Mutating a minibinder against a DUF6876 domain-containing protein

Our target is a DUF6876 domain-containing protein from Cyanobacteriota.

Target sequence: MTESDLYQFTGTSQWYPHPLGLLYTDGVLYLAERGGAFWLLDAIASWQFDPRIRFDPMLQRIQFWKLTVNSDRSAVLICERDLDDVVVTQEIPFTDFPLGSVTIYCQSGVLLLPSEH

Starting binder: HLSEEEQKKIFRDKAKKEFIKAVKEAVKKGKISKEDIEKFLKLGELRTDQPGRALSFIVMADVFNNLIAQ

Co-folded model of the target and the binder:
């Protein structure tokens, strides 16, 4: 899986249910299956229960989730409310995620790729 | 000497145990409803055969430990 593979998703044909109550798009399903990244969806969906996210009206409309993979295979997952406005940071001890970084939007309970926005 | 497969199993079992512990504590402290705990337990079952299942348990447990600390 490459970055160009993700850019091909410009909309979605359907919405898929995540067990924790979110929906996700064709592009996010592709990311989870081909990137081995269902754990990333699980993390994002779990963070929805945190009061800093749950009770923030801006974050209920749009959230910017960014994963950055370090050279030692550790990673950092952040949620931003707006540019450079980080609400939560989660350190990931290791990952085989195939890209150096990825961004996922959570818009009104729907996980989508930026190219699908 | 533990094989690579046995070491992976031990790591996965530990991650699942820590996740279950974190969920139970979050319920005890009123940080998550009974209805929502059922969703997390269902998710745990669905992830048992997925690549990266240990990491799912680790990241979810981390969220719950953060909730408990608040």

Nothing here is measured at the bench: every structure and every effect on binding is a computed prediction.

If we change the binder's methionine 60 to histidine and aspartate 62 to serine, it is predicted to bind far worse. His60 keeps methionine's contact with target Asp42 and adds a hydrogen bond to target Ser46. But the short Ser62 hardly reaches target Gln90, to which aspartate hydrogen-bonds. Losing that bond may be costly, as may burying a polar ring. We keep the starting binder as the parent sequence.

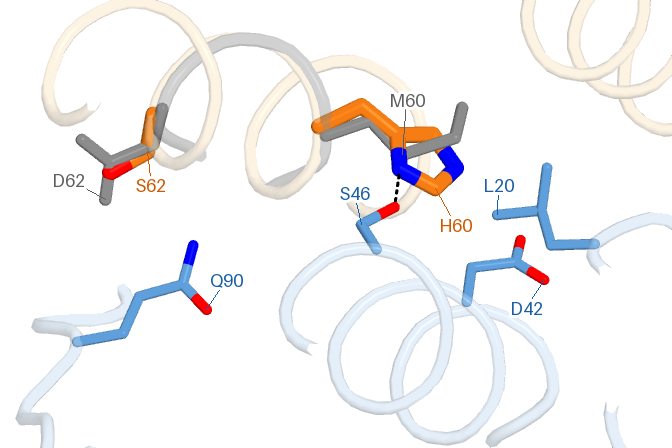
Methionine 60 to histidine and aspartate 62 to serine, with old side chains gray, new ones orange, and target Leu20, Asp42, Ser46 and Gln90 blue. In every panel, a dashed line is a polar contact in that particular model; only those that persist from model to model count as bonds in the text.

On this prediction, leucine 55 to lysine with glutamine 70 to phenylalanine would make binding weaker. Leu55, in the binder's third helix, lies against target Trp39 and Ile92. Lysine leaves Ile92 and hydrogen-bonds to the target backbone at Phe94, bringing a charge to a greasy patch. At the binder's tail, Phe70 trades a hydrogen bond with target Asp50 for contact with target Arg52. Either exchange could hurt.

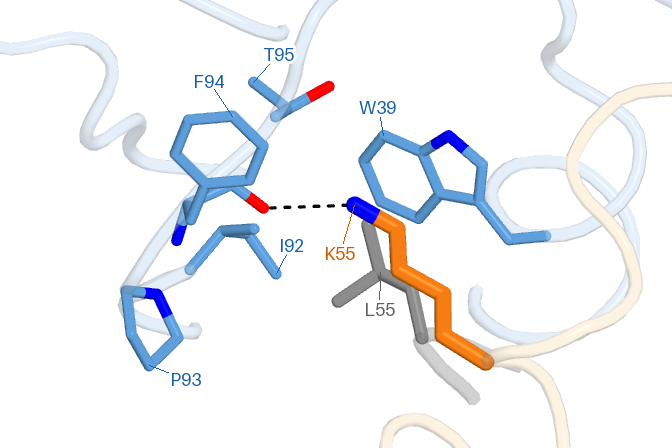
Leucine 55 to lysine, beside target Trp39, Ile92 and Phe94.

Here's my read on phenylalanine 11 to leucine with glutamine 50 to histidine: probably a gain in predicted affinity. In the binder's first helix, Leu11 gives up phenylalanine's contact with target Phe94. In a loop, Gln50 only grazes target Phe38, and histidine has no lasting partner. Elsewhere, binder Leu55 picks up target Thr95, but the contacts don't clearly explain the gain. This mutant becomes the parent sequence.

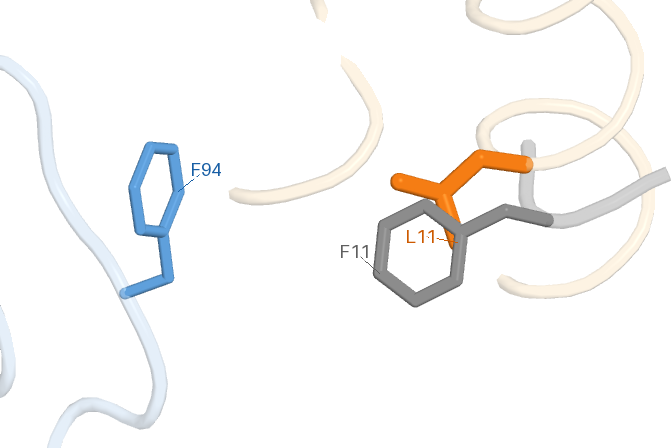
Phenylalanine 11 to leucine, with target Phe94.

The computed outcome of arginine 53 to leucine with leucine 55 to isoleucine is a loss of binding. Binder Arg53 has only a faint contact with target Phe38 to lose. Ile55 keeps target Trp39 and Ile92 but swaps Thr95 for Pro93, and binder Val59 comes away from that tryptophan. Isoleucine is just as hydrophobic as leucine, so I suspect its shape, branching close to the backbone, disturbs the fit.

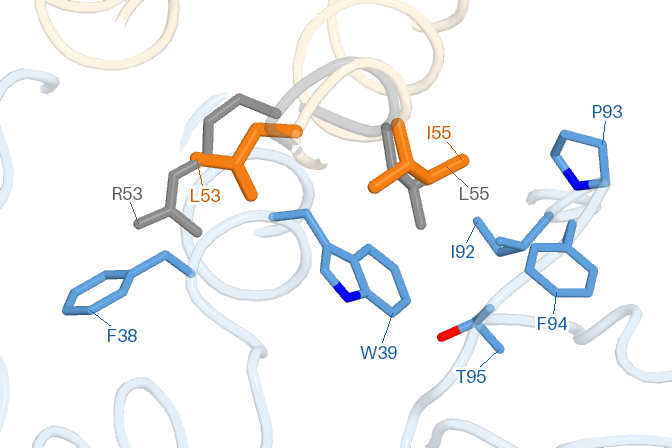
Leucine 55 to isoleucine and arginine 53 to leucine, with target Phe38, Trp39, Ile92, Pro93 and Thr95.

Predicted binding strength for the mutant with isoleucine 37 to alanine and phenylalanine 64 to leucine seems higher than for the parent sequence. Neither position holds on to the target, before or after. What appears is a contact between binder Leu67 and target Phe49. Perhaps smaller side chains let the second and third helices settle differently, though that is a guess. We carry both mutations forward into the parent sequence.

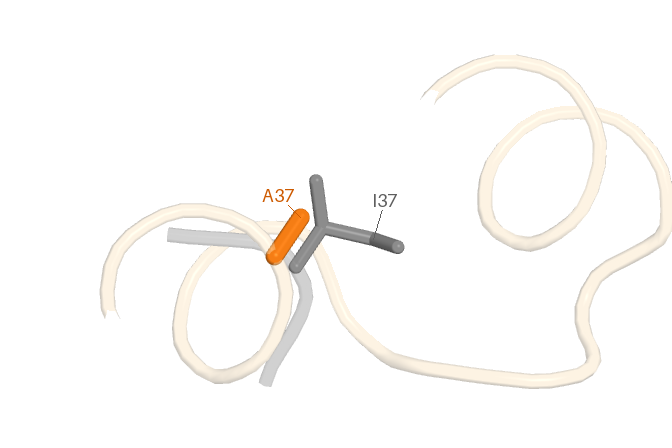
Isoleucine 37 to alanine, with no target residue near enough to draw.

Give the binder arginine 47 to asparagine and serine 56 to valine, and we expect it to bind far worse. Both original residues engage target Asp42, Arg47 through a salt bridge and Ser56 through a hydrogen bond. Asparagine is short and neutral, and also loses target Phe38. Valine still meets target Trp39 but has no hydroxyl. The likely trouble is a carboxylate stripped of its partners.

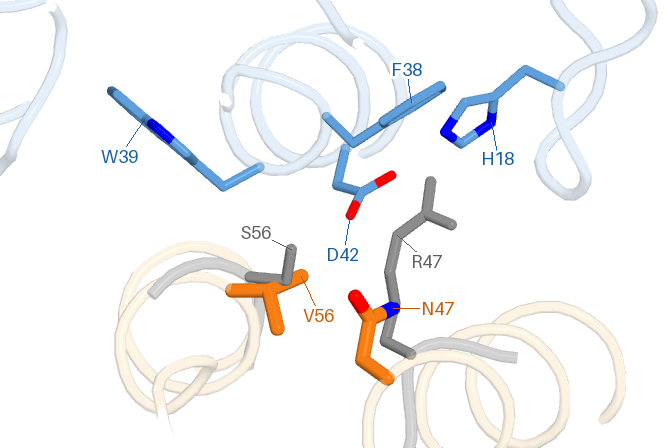
Serine 56 to valine and arginine 47 to asparagine, around target Phe38, Trp39 and Asp42.

By this prediction, lysine 39 to methionine with asparagine 66 to arginine would leave binding about the same. Met39 settles against target Leu20, which lysine only brushes. Arg66 stays on target Trp47, exchanging a hydrogen bond to target Arg52 for one to the target backbone at Thr89. These look like even trades, and the parent sequence stands.

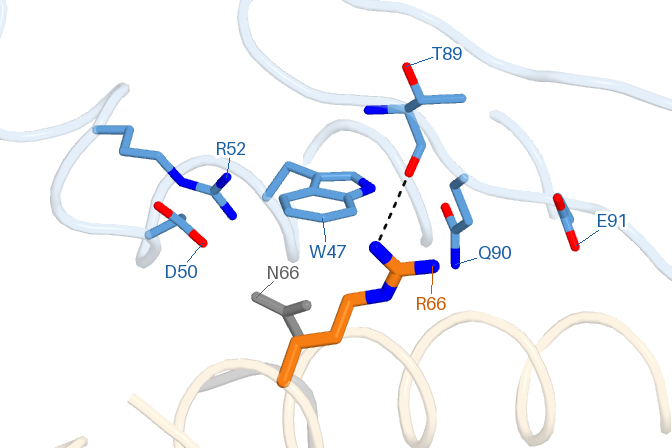
Asparagine 66 to arginine, near target Trp47, Arg52 and Thr89.

My read on leucine 43 to lysine with leucine 55 to histidine is a probable loss in modelled affinity. Leu43, in the binder's second helix, rests against target Pro19, Leu20 and Asp42. Lysine reaches target His18 and forms a salt bridge with Asp42, but lets go of Leu20. His55 retains target Trp39 while losing Ile92 and Thr95. Apparently the new charge pair cannot repay the lost hydrophobic contact.

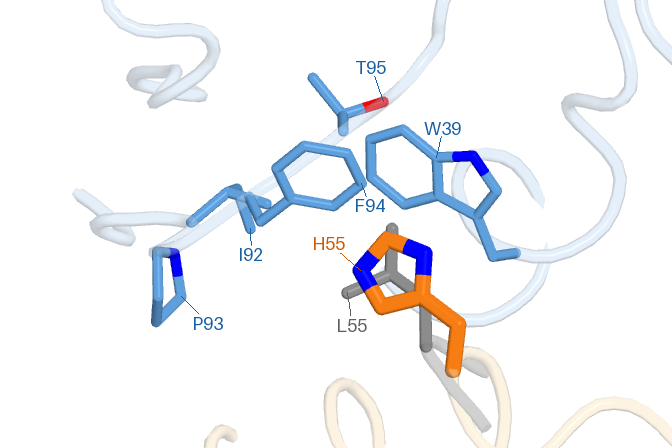
Leucine 55 to histidine, beside target Trp39, Ile92 and Thr95.

For leucine 55 to phenylalanine with valine 63 to threonine, the predicted outcome is a loss of binding. Phe55 keeps target Trp39 but moves from Ile92 and Thr95 to Phe94. Thr63 preserves valine's contacts and adds hydrogen bonds to target Ser46, Trp47 and Gln90, while binder Leu67 slips off target Phe49 and Asp50. A buried hydroxyl has to shed its water, so those bonds may buy little.

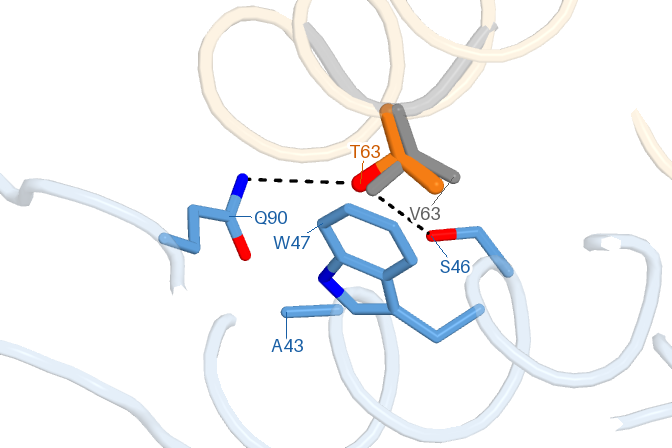
Valine 63 to threonine, among target Ala43, Ser46, Trp47 and Gln90.

With leucine 55 to tyrosine and leucine 67 to asparagine, computed binding strength seems far lower than for the parent sequence. Tyr55 touches only target Trp39. Asn67 leaves target Phe49 and Asp50 for Trp47, and its backbone bonds to target Arg52. Meanwhile binder Asn66 and Gln70 lose their hydrogen bonds to the target. Disturbing both ends of the third helix may explain so large a drop.

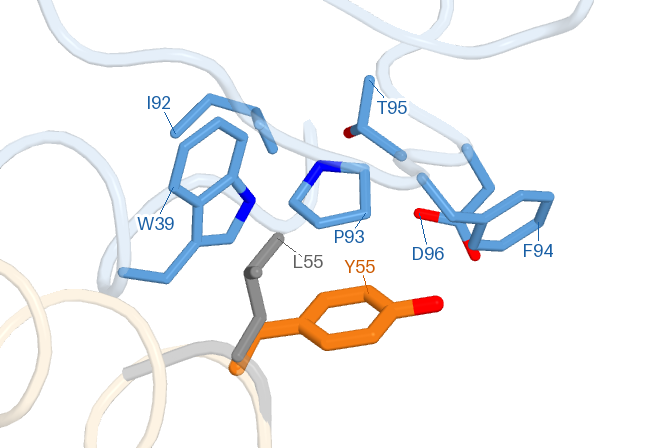
Leucine 55 to tyrosine, with target Trp39 and Ile92 through Asp96.

If the binder gets aspartate 36 to glutamate and arginine 53 to serine, it is expected to bind much as before. Glu36 keeps both aspartate's charge and its contact with target Phe49. Ser53 gives up only a glancing touch of target Phe38, which suggests that this loop arginine contributes little. Neither mutation is kept.

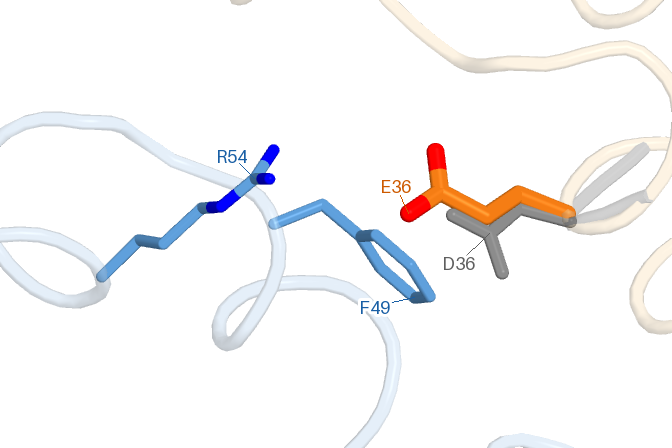
Aspartate 36 to glutamate, near target Phe49 and Arg54.

As modelled, leucine 46 to methionine with glutamine 70 to arginine would make no real difference to binding. Met46 makes fuller contact with target Pro19. Arg70 loses the hydrogen bond to target Asp50 and sits against target Arg52, a like charge. A small gain and a small loss may cancel, or both positions may simply be tolerant. We stay with the parent sequence.

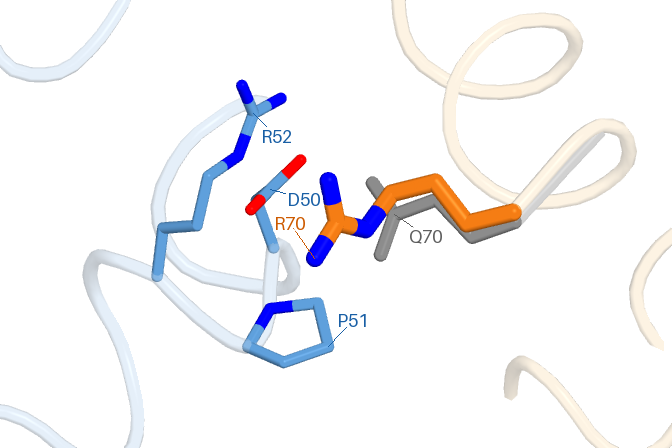
Glutamine 70 to arginine, beside target Asp50, Pro51 and Arg52.

Here's how I read leucine 43 to tryptophan with arginine 53 to tyrosine: probably a loss in predicted affinity. Trp43 gains target His18 and a hydrogen bond to target Asp42 but, like lysine, loses target Leu20. Tyr53 makes no persistent contact. Since serine seems tolerated at position 53, the bulky tryptophan is my suspect, although this pair cannot prove it.

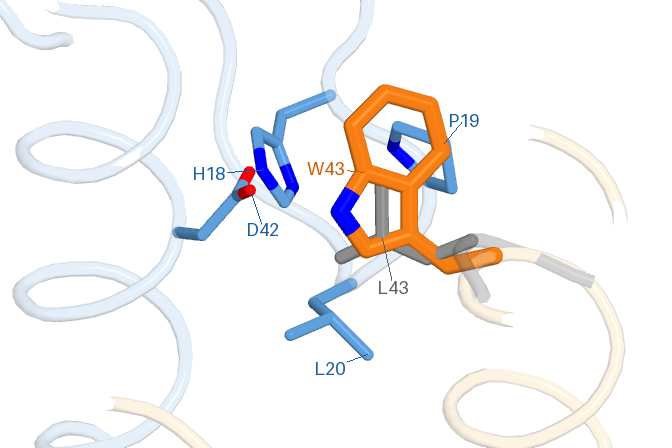
Leucine 43 to tryptophan, among target His18, Pro19, Leu20 and Asp42.

The modelled outcome of isoleucine 32 to arginine with valine 63 to arginine is a large loss of binding. Arg32 still touches target Phe49, but lies near target Arg54. Arg63 keeps target Ser46 and Trp47 and forms a salt bridge with Asp50, yet sits close to target Arg52, which loses its hydrogen bond to binder Asn66. Charge repulsion and crowding plausibly outweigh the bridge.

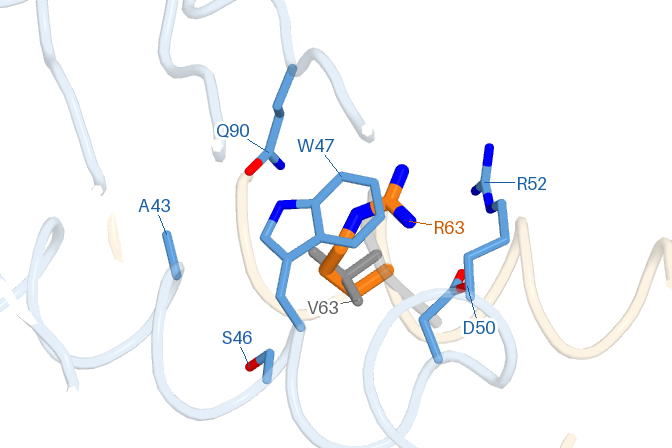
Valine 63 to arginine, with target Ser46, Trp47, Asp50 and Arg52.

For arginine 53 to glycine with asparagine 66 to arginine, predicted binding strength seems level with the parent sequence. Gly53 stays clear of the target, while binder His50 now meets target Phe38. Arg66 again keeps target Trp47 and bonds to the target backbone at Thr89. This supports the idea that both positions have some freedom, and the parent sequence is unchanged.

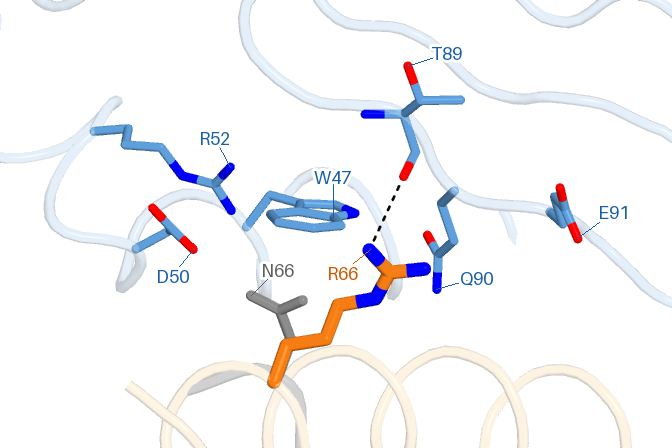
Asparagine 66 to arginine, with target Trp47, Arg52 and Thr89 through Glu91.

If we change phenylalanine 40 to glutamine and leucine 43 to histidine, the binder is predicted to bind worse. Binder Phe40 spans target Leu20, Ser46 and Phe49, whereas glutamine holds only Leu20. His43 keeps leucine's partners and adds target His18 and a hydrogen bond to target Asp42. I infer that polar side chains cover this largely hydrophobic surface poorly, even where contact survives.

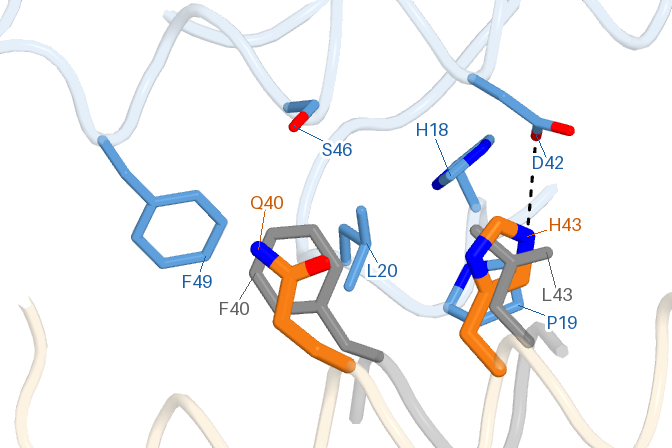
Leucine 43 to histidine and phenylalanine 40 to glutamine, with target His18, Leu20, Asp42, Ser46 and Phe49.

On this prediction, serine 56 to tyrosine with isoleucine 58 to glycine would weaken binding. Tyr56 lies against target Phe38 and Trp39 but forfeits the hydrogen bond to target Asp42. Gly58 loses a marginal contact with target Pro93, and binder Leu55 parts from target Ile92. The missing bond may matter, as may glycine's tendency to loosen a helix.

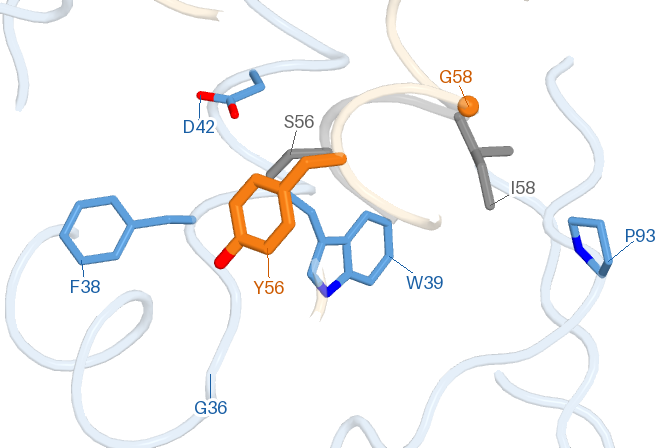
Serine 56 to tyrosine and isoleucine 58 to glycine, with target Phe38, Trp39, Asp42 and Pro93.

So the best design carries phenylalanine 11 to leucine, isoleucine 37 to alanine, glutamine 50 to histidine and phenylalanine 64 to leucine. It is predicted to bind far better than the starting binder, and its interface is modelled with confidence.

Final binder: HLSEEEQKKILRDKAKKEFIKAVKEAVKKGKISKEDAEKFLKLGELRTDHPGRALSFIVMADVLNNLIAQ

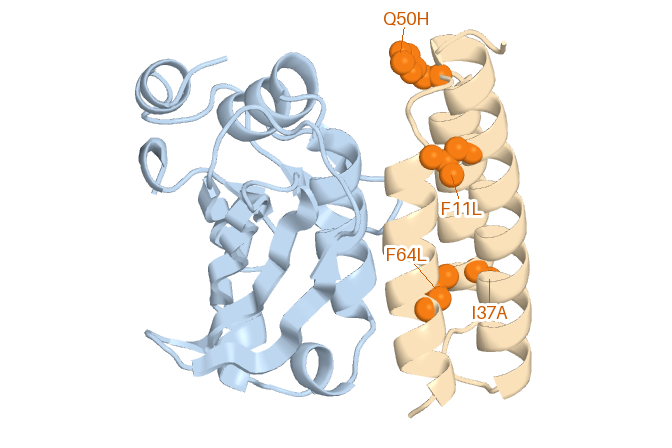
The whole final complex, with the target pale blue, the binder pale orange, and side chains that differ from the start as orange spheres.

What does this target want? The mutations come in pairs, so each position's role is an inference. The predictions favor well-fitted hydrophobic side chains on the binder's second and third helices: Phe40 and Leu43 around target Leu20, Leu55 and Val59 against target Trp39, a compact Val63 against target Ser46 and Trp47, and Leu67 on target Phe49. They also favor keeping polar partners, with binder Arg47 and the small Ser56 serving target Asp42, and binder Asp62 bonding to target Gln90.

Binder positions 36, 39, 46, 53, 66 and 70 appear to allow some variety, and the predicted gains come from residues that end up outside the interface, mostly smaller than those they replace. The predictions argue against leaving target Asp42 unpartnered, putting arginines at binder positions 32 and 63 near the target's own, and trading hydrophobic fit for extra hydrogen bonds. They especially favor leaving binder Leu43 and Leu55 alone, since every mutant that replaces either is predicted to bind worse.